The binder covers a largely helical face of a carrier domain-containing protein from Flavobacteriales. Leucine, methionine, cysteine and valine side chains make this surface hydrophobic, while charged residues lie nearby in helices and loops.

Target sequence: MINKVDFLNIVKDQFEDSSSIQLELSDNFKELDSFDSLTGMCIMVAMKDEFDREVTEEEFRKISTVDELYDLVIK

The binder is a nanobody, with three variable loops (CDR1 to CDR3) on a conserved framework.

Starting sequence: EVQLQESGGGLVQAGGSLRLSCAASGSSFSSLIVGWYRQAPGKQREVVAVIGSDGRIVYVDSVKGRFTISRDNAKNTVYLQMNSLKPEDTAVYYCNVLGDFPGYPYEWGKGTLVTVSS

Structure prediction before any mutation:
């Protein structure tokens, strides 16, 4: 089972500016300046590819933080 | 408003190729984020590939190395080049603007049927 720090890094990797973004588990990642619909799609694809979890558009719309995404995908 | 029309589907043997087209009407095409989706019988519609206005591209793992998404802003068209087709690629293929995503359902077109025979 992946720990939350490693999970957070996978999410950060989906952003164009992944090496420079500041994102914590409790932050709303949808409010980052570099977040857009394509970044959201990249995150959902990564959850499918890395964890075999098909996060639906409806599920993704309801979460805001990496903690929430972790609970949706891993727990 | 922007309207999208899918075309290029057909019947093809396994291992074959098809190129799908997603033609847009409207003046803002170059700013759109466009995705290809597919729906197999009895399955939920799933994303296949997405291309952003800035040139970023994402593919699901099941099509990486076989499918190529591209755009031609002069022709207001997004393409999906499908190579090394497999029977499990059989589906109705749709394109849609990702800009309504991850929002609420937007009206889908009729799609274009791809049938891959073994």
């Amino acid at each position: 089972m992946i720990n939350k720090v490693d999970f957070l890094n996978i999410v950060k990797d989906q952003f164009e500016d992944s090496s420079s973004i500041q994102l914590e588990l409790s932050d709303n990642f949808k409010e980052l300046d570099s977040f857009d619909s394509l970044t959201g799609m990249c995150i959902m694809v990564a959850m499918k590819d890395e964890f075999d979890r098909e996060v639906t558009e409806e599920e993704f719309r309801k979460i805001s933080t990496v903690d929430e995404l972790y609970d949706l995908v891993i727990k | 408003e922007v309207q999208l029309q899918e075309s290029g589907g057909g019947l093809v043997q396994a291992g074959g190729s098809l190129r799908l087209s997603c033609a847009a009407s409207g003046s803002s095409f170059s700013s759109l984020i466009v995705g290809w989706y597919r729906q197999a019988p009895g399955k939920q519609r799933e994303v296949v590939a997405v291309i952003g206005s800035d040139g970023r591209i994402v593919y699901v793992d099941s099509v990486k190395g076989r499918f190529t998404i591209s755009r031609d802003n002069a022709k207001n068209t997004v393409y999906l080049q499908m190579n090394s087709l497999k029977p499990e690629d059989t589906a109705v293929y749709y394109c849609n603007v990702l800009g309504d995503f991850p929002g609420y359902p937007y009206e889908w077109g009729k799609g274009t049927l791809v049938t891959v025979s073994s």

Numbering runs sequentially along each chain rather than by an antibody scheme, and residues belong to the binder unless assigned to the target. All structures and binding changes are computed from a model's assessment of each interface, not measured. Each step makes several swaps in the working design, the best so far, and they are carried forward only if predicted binding improves.

The first step is Leu32Glu + Asp54Gly + Pro105Glu + Tyr106Phe, which is predicted to bind better than the starting design. Asp54 in CDR2 lies near target Glu16, so glycine plausibly relieves repulsion between two acids. The other three positions have no steady contact before or after. Elsewhere, Phe101 gains packing against target Ser37 and Gly40, and Arg56 trades its salt bridge to target Glu16 for a hydrogen bond to the backbone of target Gln14. All four swaps are kept, with no way to divide the credit.

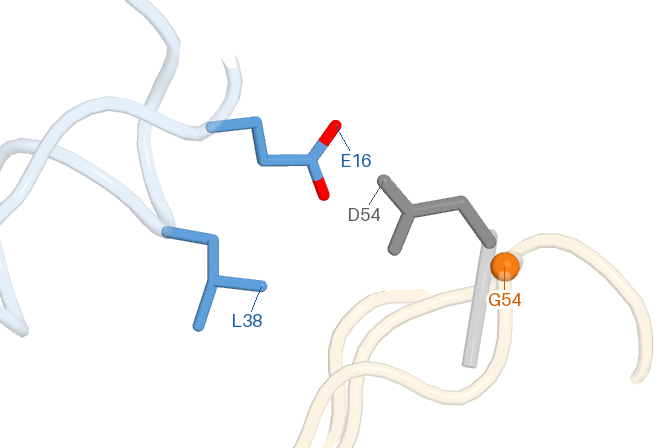
Asp54Gly beside target Glu16 and Leu38, with the old side chain in gray, the new residue in orange and target residues in blue. Dashes in these pictures mark polar contacts in a single prediction; only those that persist from model to model count as bonds in the text.

The model suggests that Val58Ile + Phe101His leaves affinity lower than before. Ile58 in CDR2 keeps valine's contacts with target Cys42 and Val45 and adds target Leu38. In CDR3, however, Phe101 lies across target Ser37, Gly40, Met41, Met44 and Phe60, and histidine holds none of these. The smaller, more polar ring probably suits that hydrophobic patch poorly.

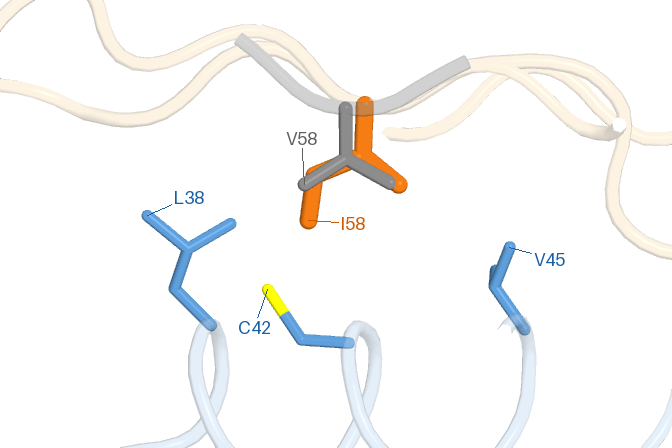
Val58Ile with target Leu38, Cys42 and Val45.

I'd call Ser30Gly + Ser53Asp + Tyr104Phe a predicted loser for binding. Positions 30 and 53 make no lasting contact in either form. In CDR3, Phe104 gives up tyrosine's hydrogen bond to target Glu57, reaches target Met41 and Met44, and forms a backbone hydrogen bond with target Arg61. Phe101 loses those same methionines, so the two rings may be competing for one surface.

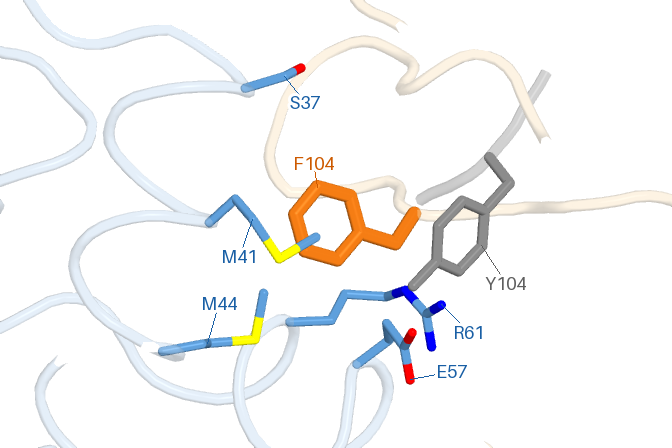
Tyr104Phe, with the old binder laid onto the new pose, near target Met41, Met44, Glu57 and Arg61.

Relative to the working design, Arg56Lys + Phe101Arg is expected to bind far worse. The model cannot place this variant reliably, so its contacts are unknown. Beforehand, Arg56 in CDR2 rests against target Glu16 and Leu38, and Phe101 covers the methionine patch. Putting a charge on that patch is a plausible cost, although lysine may contribute too.

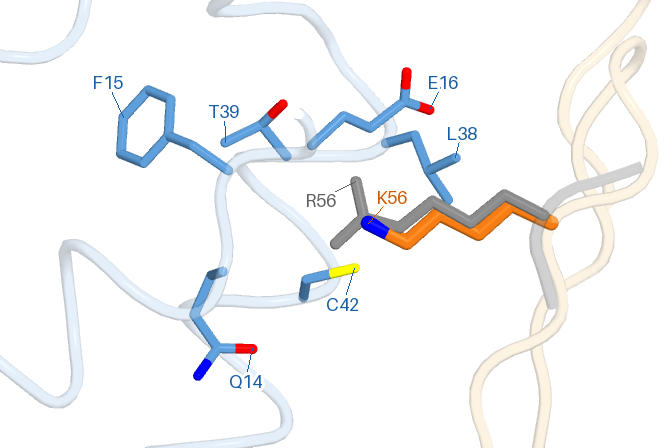
Arg56Lys with target Gln14, Glu16, Leu38 and their neighbours.

With Arg56Gln + Tyr59Lys + Gly99Ala + Phe101Leu, the model suggests much lower affinity, and again offers no dependable pose. Tyr59 only brushes the target, but Gly99 and Phe101 both make backbone hydrogen bonds with target Ser37. Alanine could restrict that loop, leucine offers less surface than phenylalanine, and glutamine removes a positive charge beside target Glu16. These effects cannot be separated.

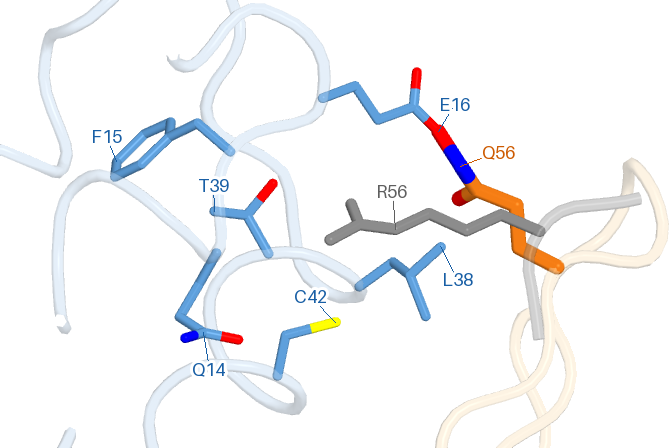
Arg56Gln with target Gln14, Glu16, Leu38 and their neighbours.

On the prediction, I'd count Pro102Arg + Tyr104Asn as a loss for binding. Pro102 in CDR3 sits against target Glu57 and Arg61, whereas arginine merely grazes target Lys30 and Arg61, both positive like itself. Asn104 loses tyrosine's hold on target Glu57, and Phe101 slips off target Met41. The loop may miss both the rigidity of proline and the reach of an aromatic ring.

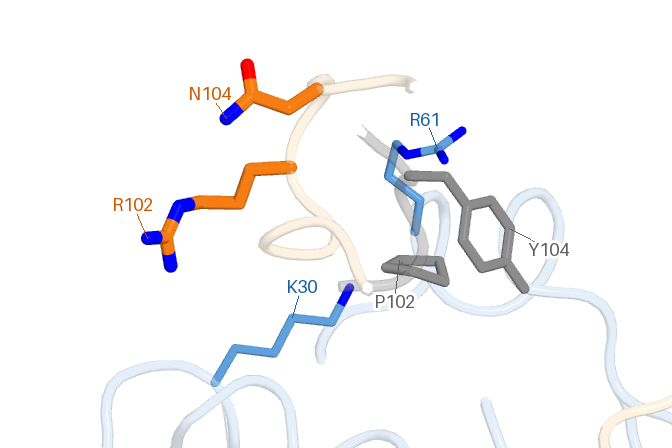
Pro102Arg + Tyr104Asn, with the old binder laid onto the new pose, near target Lys30 and Arg61.

Compared with the working design, Val34Met + Ile57Thr + Tyr104Phe is predicted to bind far better, and all three swaps are kept. Where Tyr104 meets only target Glu57, Phe104 spreads over target Ser37, Gly40, Met44, Glu57, Phe60 and Arg61. Losing the hydroxyl may let the ring settle into less polar surroundings. Framework Gln44 also gains contact with target Glu54. Yet Tyr104Phe is part of an earlier losing step, so its companions evidently matter. Positions 34 and 57 have no steady contact before or after, leaving their role unexplained.

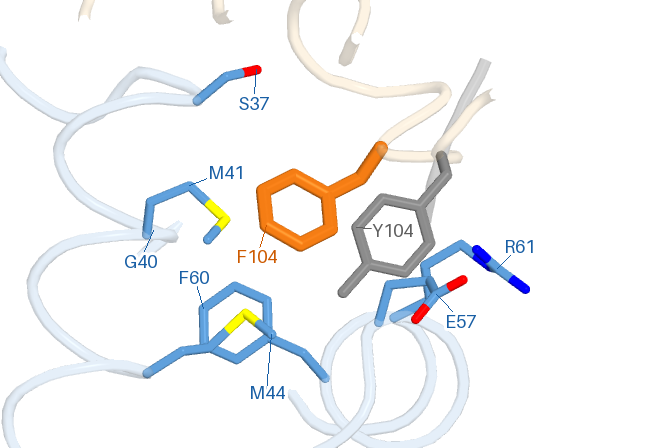
Tyr104Phe, with the old binder laid onto the new pose, among target Ser37, Gly40, Met44, Glu57, Phe60 and Arg61.

The model suggests that Asp100Asn + Phe104Leu + Phe106Tyr leaves affinity far lower. Position 100 skims target Ser37 either way. Leu104 keeps the backbone hydrogen bond with target Arg61 but none of the ring's packing. Phe106, also in CDR3, by now touches target Met41 and Glu57, and tyrosine retains only the glutamate. Both losses point to a preference for flat, nonpolar rings here.

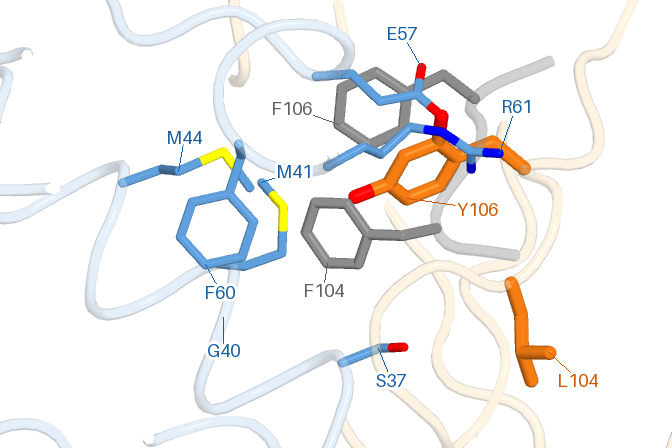
Phe104Leu + Phe106Tyr with target Met41, Met44, Glu57, Phe60 and Arg61.

I'd call Ser31Ile + Ile33Leu a predicted winner for binding, and both CDR1 swaps join the working design. Neither residue at position 31 engages the target steadily, and Leu33 meets target Ser37 and Leu38 just as isoleucine does. Leucine's different branching may fit better, but the contacts do not explain the gain.

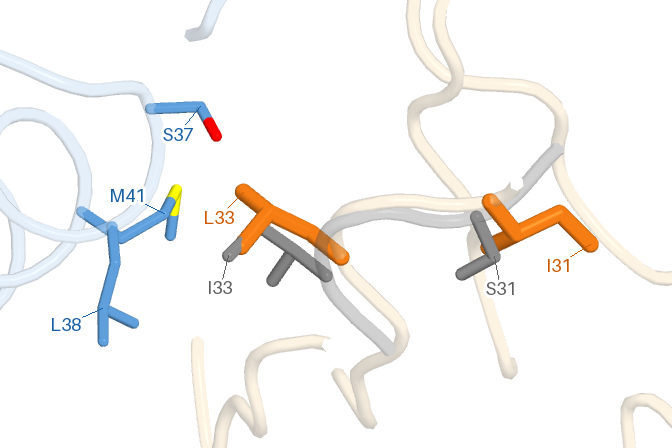
Ser31Ile + Ile33Leu with target Ser37, Leu38 and Met41.

Against this new working design, Leu33His + Leu98Thr is expected to bind far worse. His33 exchanges target Leu38 for target Met41, and Thr98 in CDR3 loses a faint contact with target Ser37. Framework Gln44 also loses its hydrogen bond to the backbone of target Glu54. Both swaps add polarity near a hydrophobic stretch of helix, which probably suits leucine better.

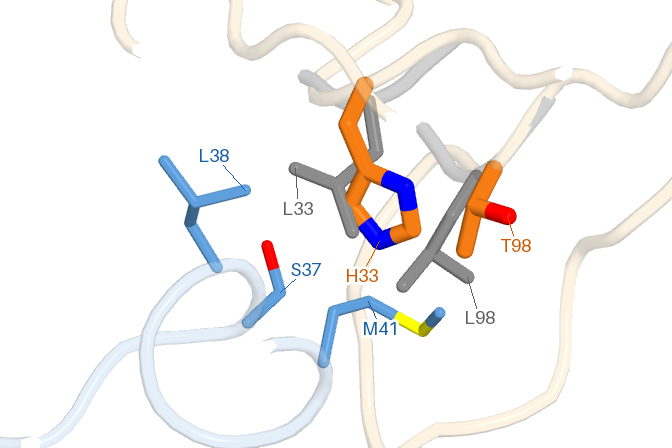
Leu33His + Leu98Thr with target Ser37, Leu38 and Met41.

According to the model, Tyr59Phe + Phe106Asp lowers affinity. Either ring at position 59 in CDR2 only grazes target Val45 and Asp49. Asp106 abandons phenylalanine's packing with target Met41 and Glu57. This seems the likelier cause, since a short acid neither covers a methionine nor complements a glutamate.

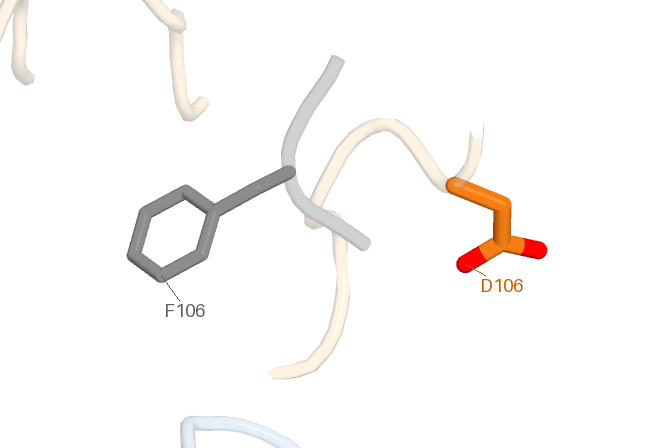
Phe106Asp, with the old binder laid onto the new pose and no target residue near enough to draw.

I'd rate Arg56Tyr + Val58Ile a heavy loser for predicted binding. No trustworthy pose emerges. In the working design, Arg56 again forms a salt bridge with target Glu16, which tyrosine cannot supply, and Val58 fits against target Cys42 and Val45. Ile58 preserves those contacts in an earlier step, so suspicion falls more on tyrosine, though that step is also a loss.

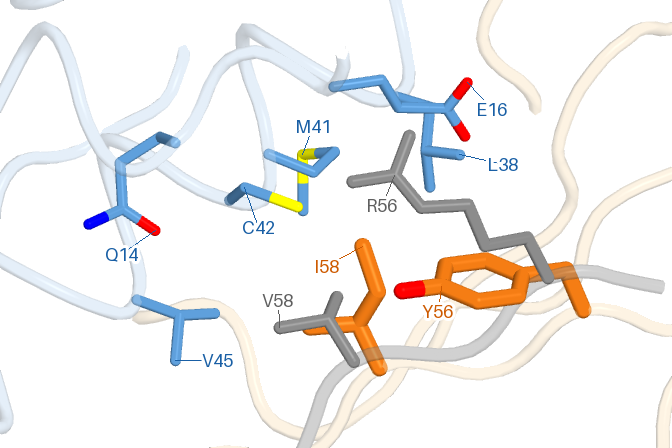
Arg56Tyr + Val58Ile with target Glu16, Leu38, Cys42 and Val45.

Relative to the working design, Glu105Asp + Phe106Arg is predicted to bind far worse. The shorter Asp105 loses a glancing contact with target Arg61. Arg106 forms a salt bridge with target Glu57 but leaves target Met41, and Gln44 detaches from target Glu54. The new charge pair apparently cannot make up for these losses.

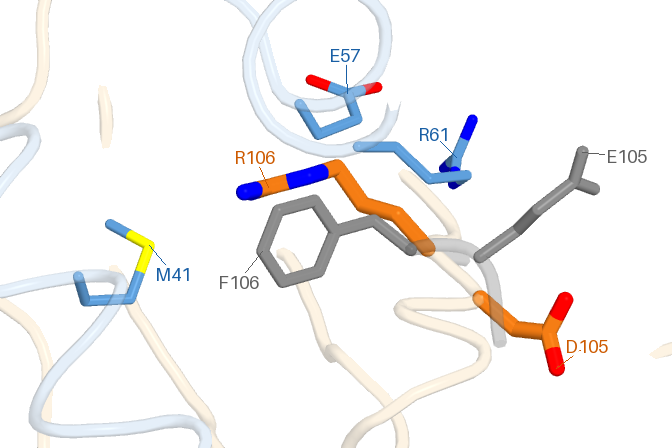
Glu105Asp + Phe106Arg with target Met41, Glu57 and Arg61.

The model suggests that Ile31Thr + Leu33Ile + Val58Leu + Phe106Leu leaves affinity much lower. Position 31 still has no steady contact, Ile33 exchanges target Ser37 for target Asp36, and Leu58 adds target Leu38 and Met41. Leu106 loses both of the ring's contacts, and framework Glu46 loses its salt bridge to target Lys48. The whole pose shifts, so the added packing in CDR2 may come at the expense of fit elsewhere.

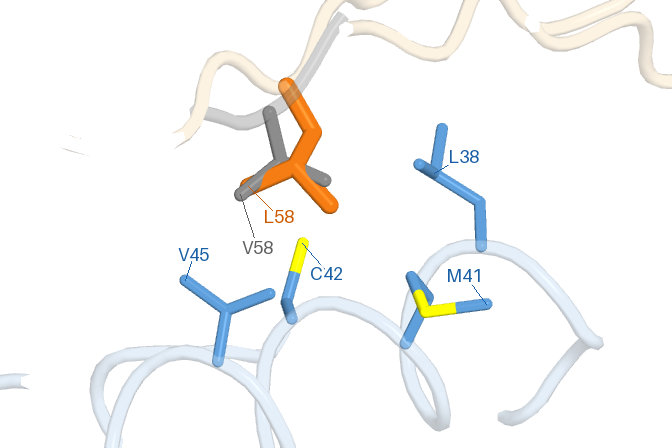
Val58Leu with target Leu38, Met41, Cys42 and Val45.

I'd call Leu33Trp + Arg56His a large loss in predicted binding. Trp33 keeps leucine's partners, adds target Met41 and hydrogen-bonds to target Ser37. His56 still touches target Leu38 but loses target Glu16, salt bridge included, and Gln44 leaves target Glu54. Histidine, short and mostly uncharged, is probably a poor substitute for arginine, and the bulky tryptophan may also disturb the fit.

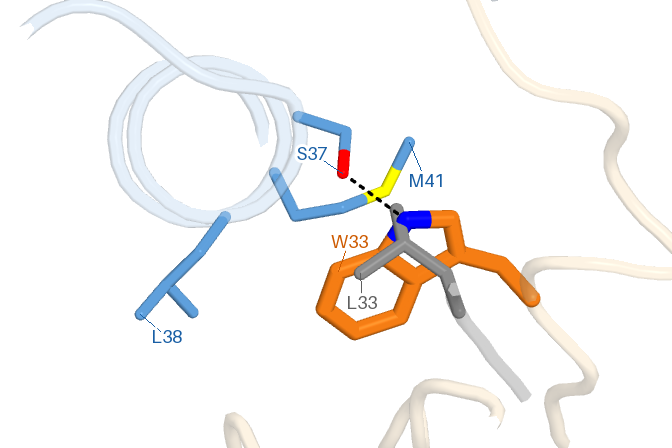
Leu33Trp with target Ser37, Leu38 and Met41.

Set against the working design, Arg56Lys + Phe106Leu is expected to bind worse. Lys56 reproduces arginine's packing and its salt bridge with target Glu16, while Leu106 keeps target Glu57 but loses target Met41. New hydrogen bonds from Tyr37, Gly99 and Asp100 do not rescue the variant. The missing ring is the likelier cause, and lysine's intact contacts hint that Phe101Arg is the costlier half of Arg56Lys + Phe101Arg.

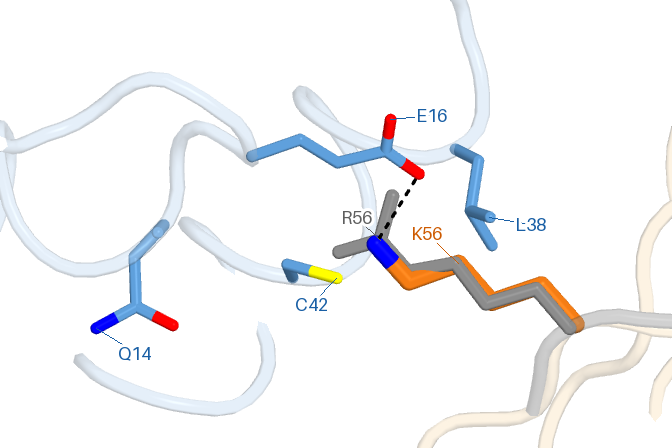
Arg56Lys with target Gln14, Glu16, Leu38 and Cys42.

For Leu33Gly + Val50Leu + Tyr59His + Leu98Phe, the model suggests far lower affinity. Gly33 gives up target Ser37 and Leu38, and His59 loses tyrosine's faint contacts. Leu50 in CDR2 extends from target Met41 to target Leu38, and Phe98 covers both along with target Ser37. Meanwhile, Gln44 and Glu46 lose their bonds to target Glu54 and Lys48. Covering the same helix from other positions seems not to replace Leu33 and these framework bonds.

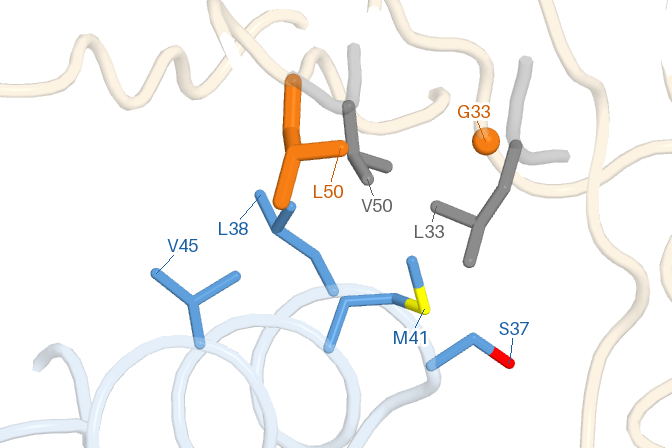
Leu33Gly + Val50Leu with target Ser37, Leu38, Met41 and Val45.

The best design overall carries Ser31Ile + Leu32Glu + Ile33Leu + Val34Met + Asp54Gly + Ile57Thr + Tyr104Phe + Pro105Glu + Tyr106Phe. It is predicted to bind far better than the start, with a confidently modelled interface.

Final sequence: EVQLQESGGGLVQAGGSLRLSCAASGSSFSIELMGWYRQAPGKQREVVAVIGSGGRTVYVDSVKGRFTISRDNAKNTVYLQMNSLKPEDTAVYYCNVLGDFPGFEFEWGKGTLVTVSS

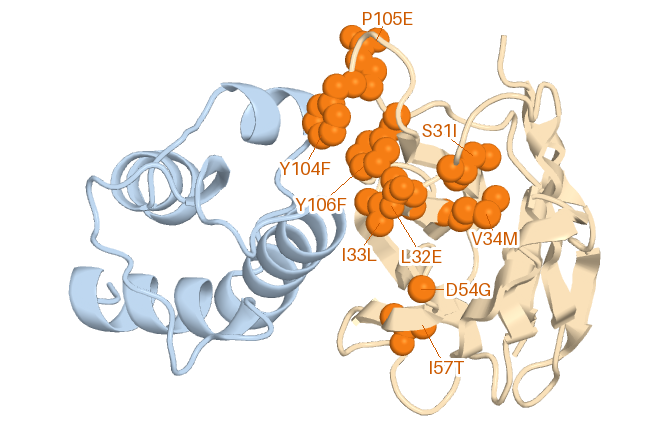
The final complex, with the target in pale blue, the binder in pale orange and the side chains that differ from the start as orange spheres.

Against this target, the predictions favor a well-fitted hydrophobic centre with polar contacts around it. Modest aliphatic side chains cover the helix: Leu33 on target Ser37 and Leu38, Val50 on target Met41, and Val58 on target Cys42 and Val45. In CDR3, phenylalanine is favored at position 106, where every replacement tried loses target Met41. Phenylalanines at 101 and 104 also appear worth keeping, although neither is among the final model's clearest contacts.

At the edges, the predictions favor a long, positive side chain at position 56 to pair with target Glu16, and no acid at position 54 beside it. The framework contributes too, with Gln44 and Val47 bonding to target Glu54, Glu46 to target Lys48, and Asp61 to target Asp49. The changes to avoid are polar, charged or smaller replacements for the CDR3 phenylalanines, glycine or aromatic rings at position 33, and added bulk that comes with lost framework contacts. Because every step combines swaps, each of these preferences remains an inference.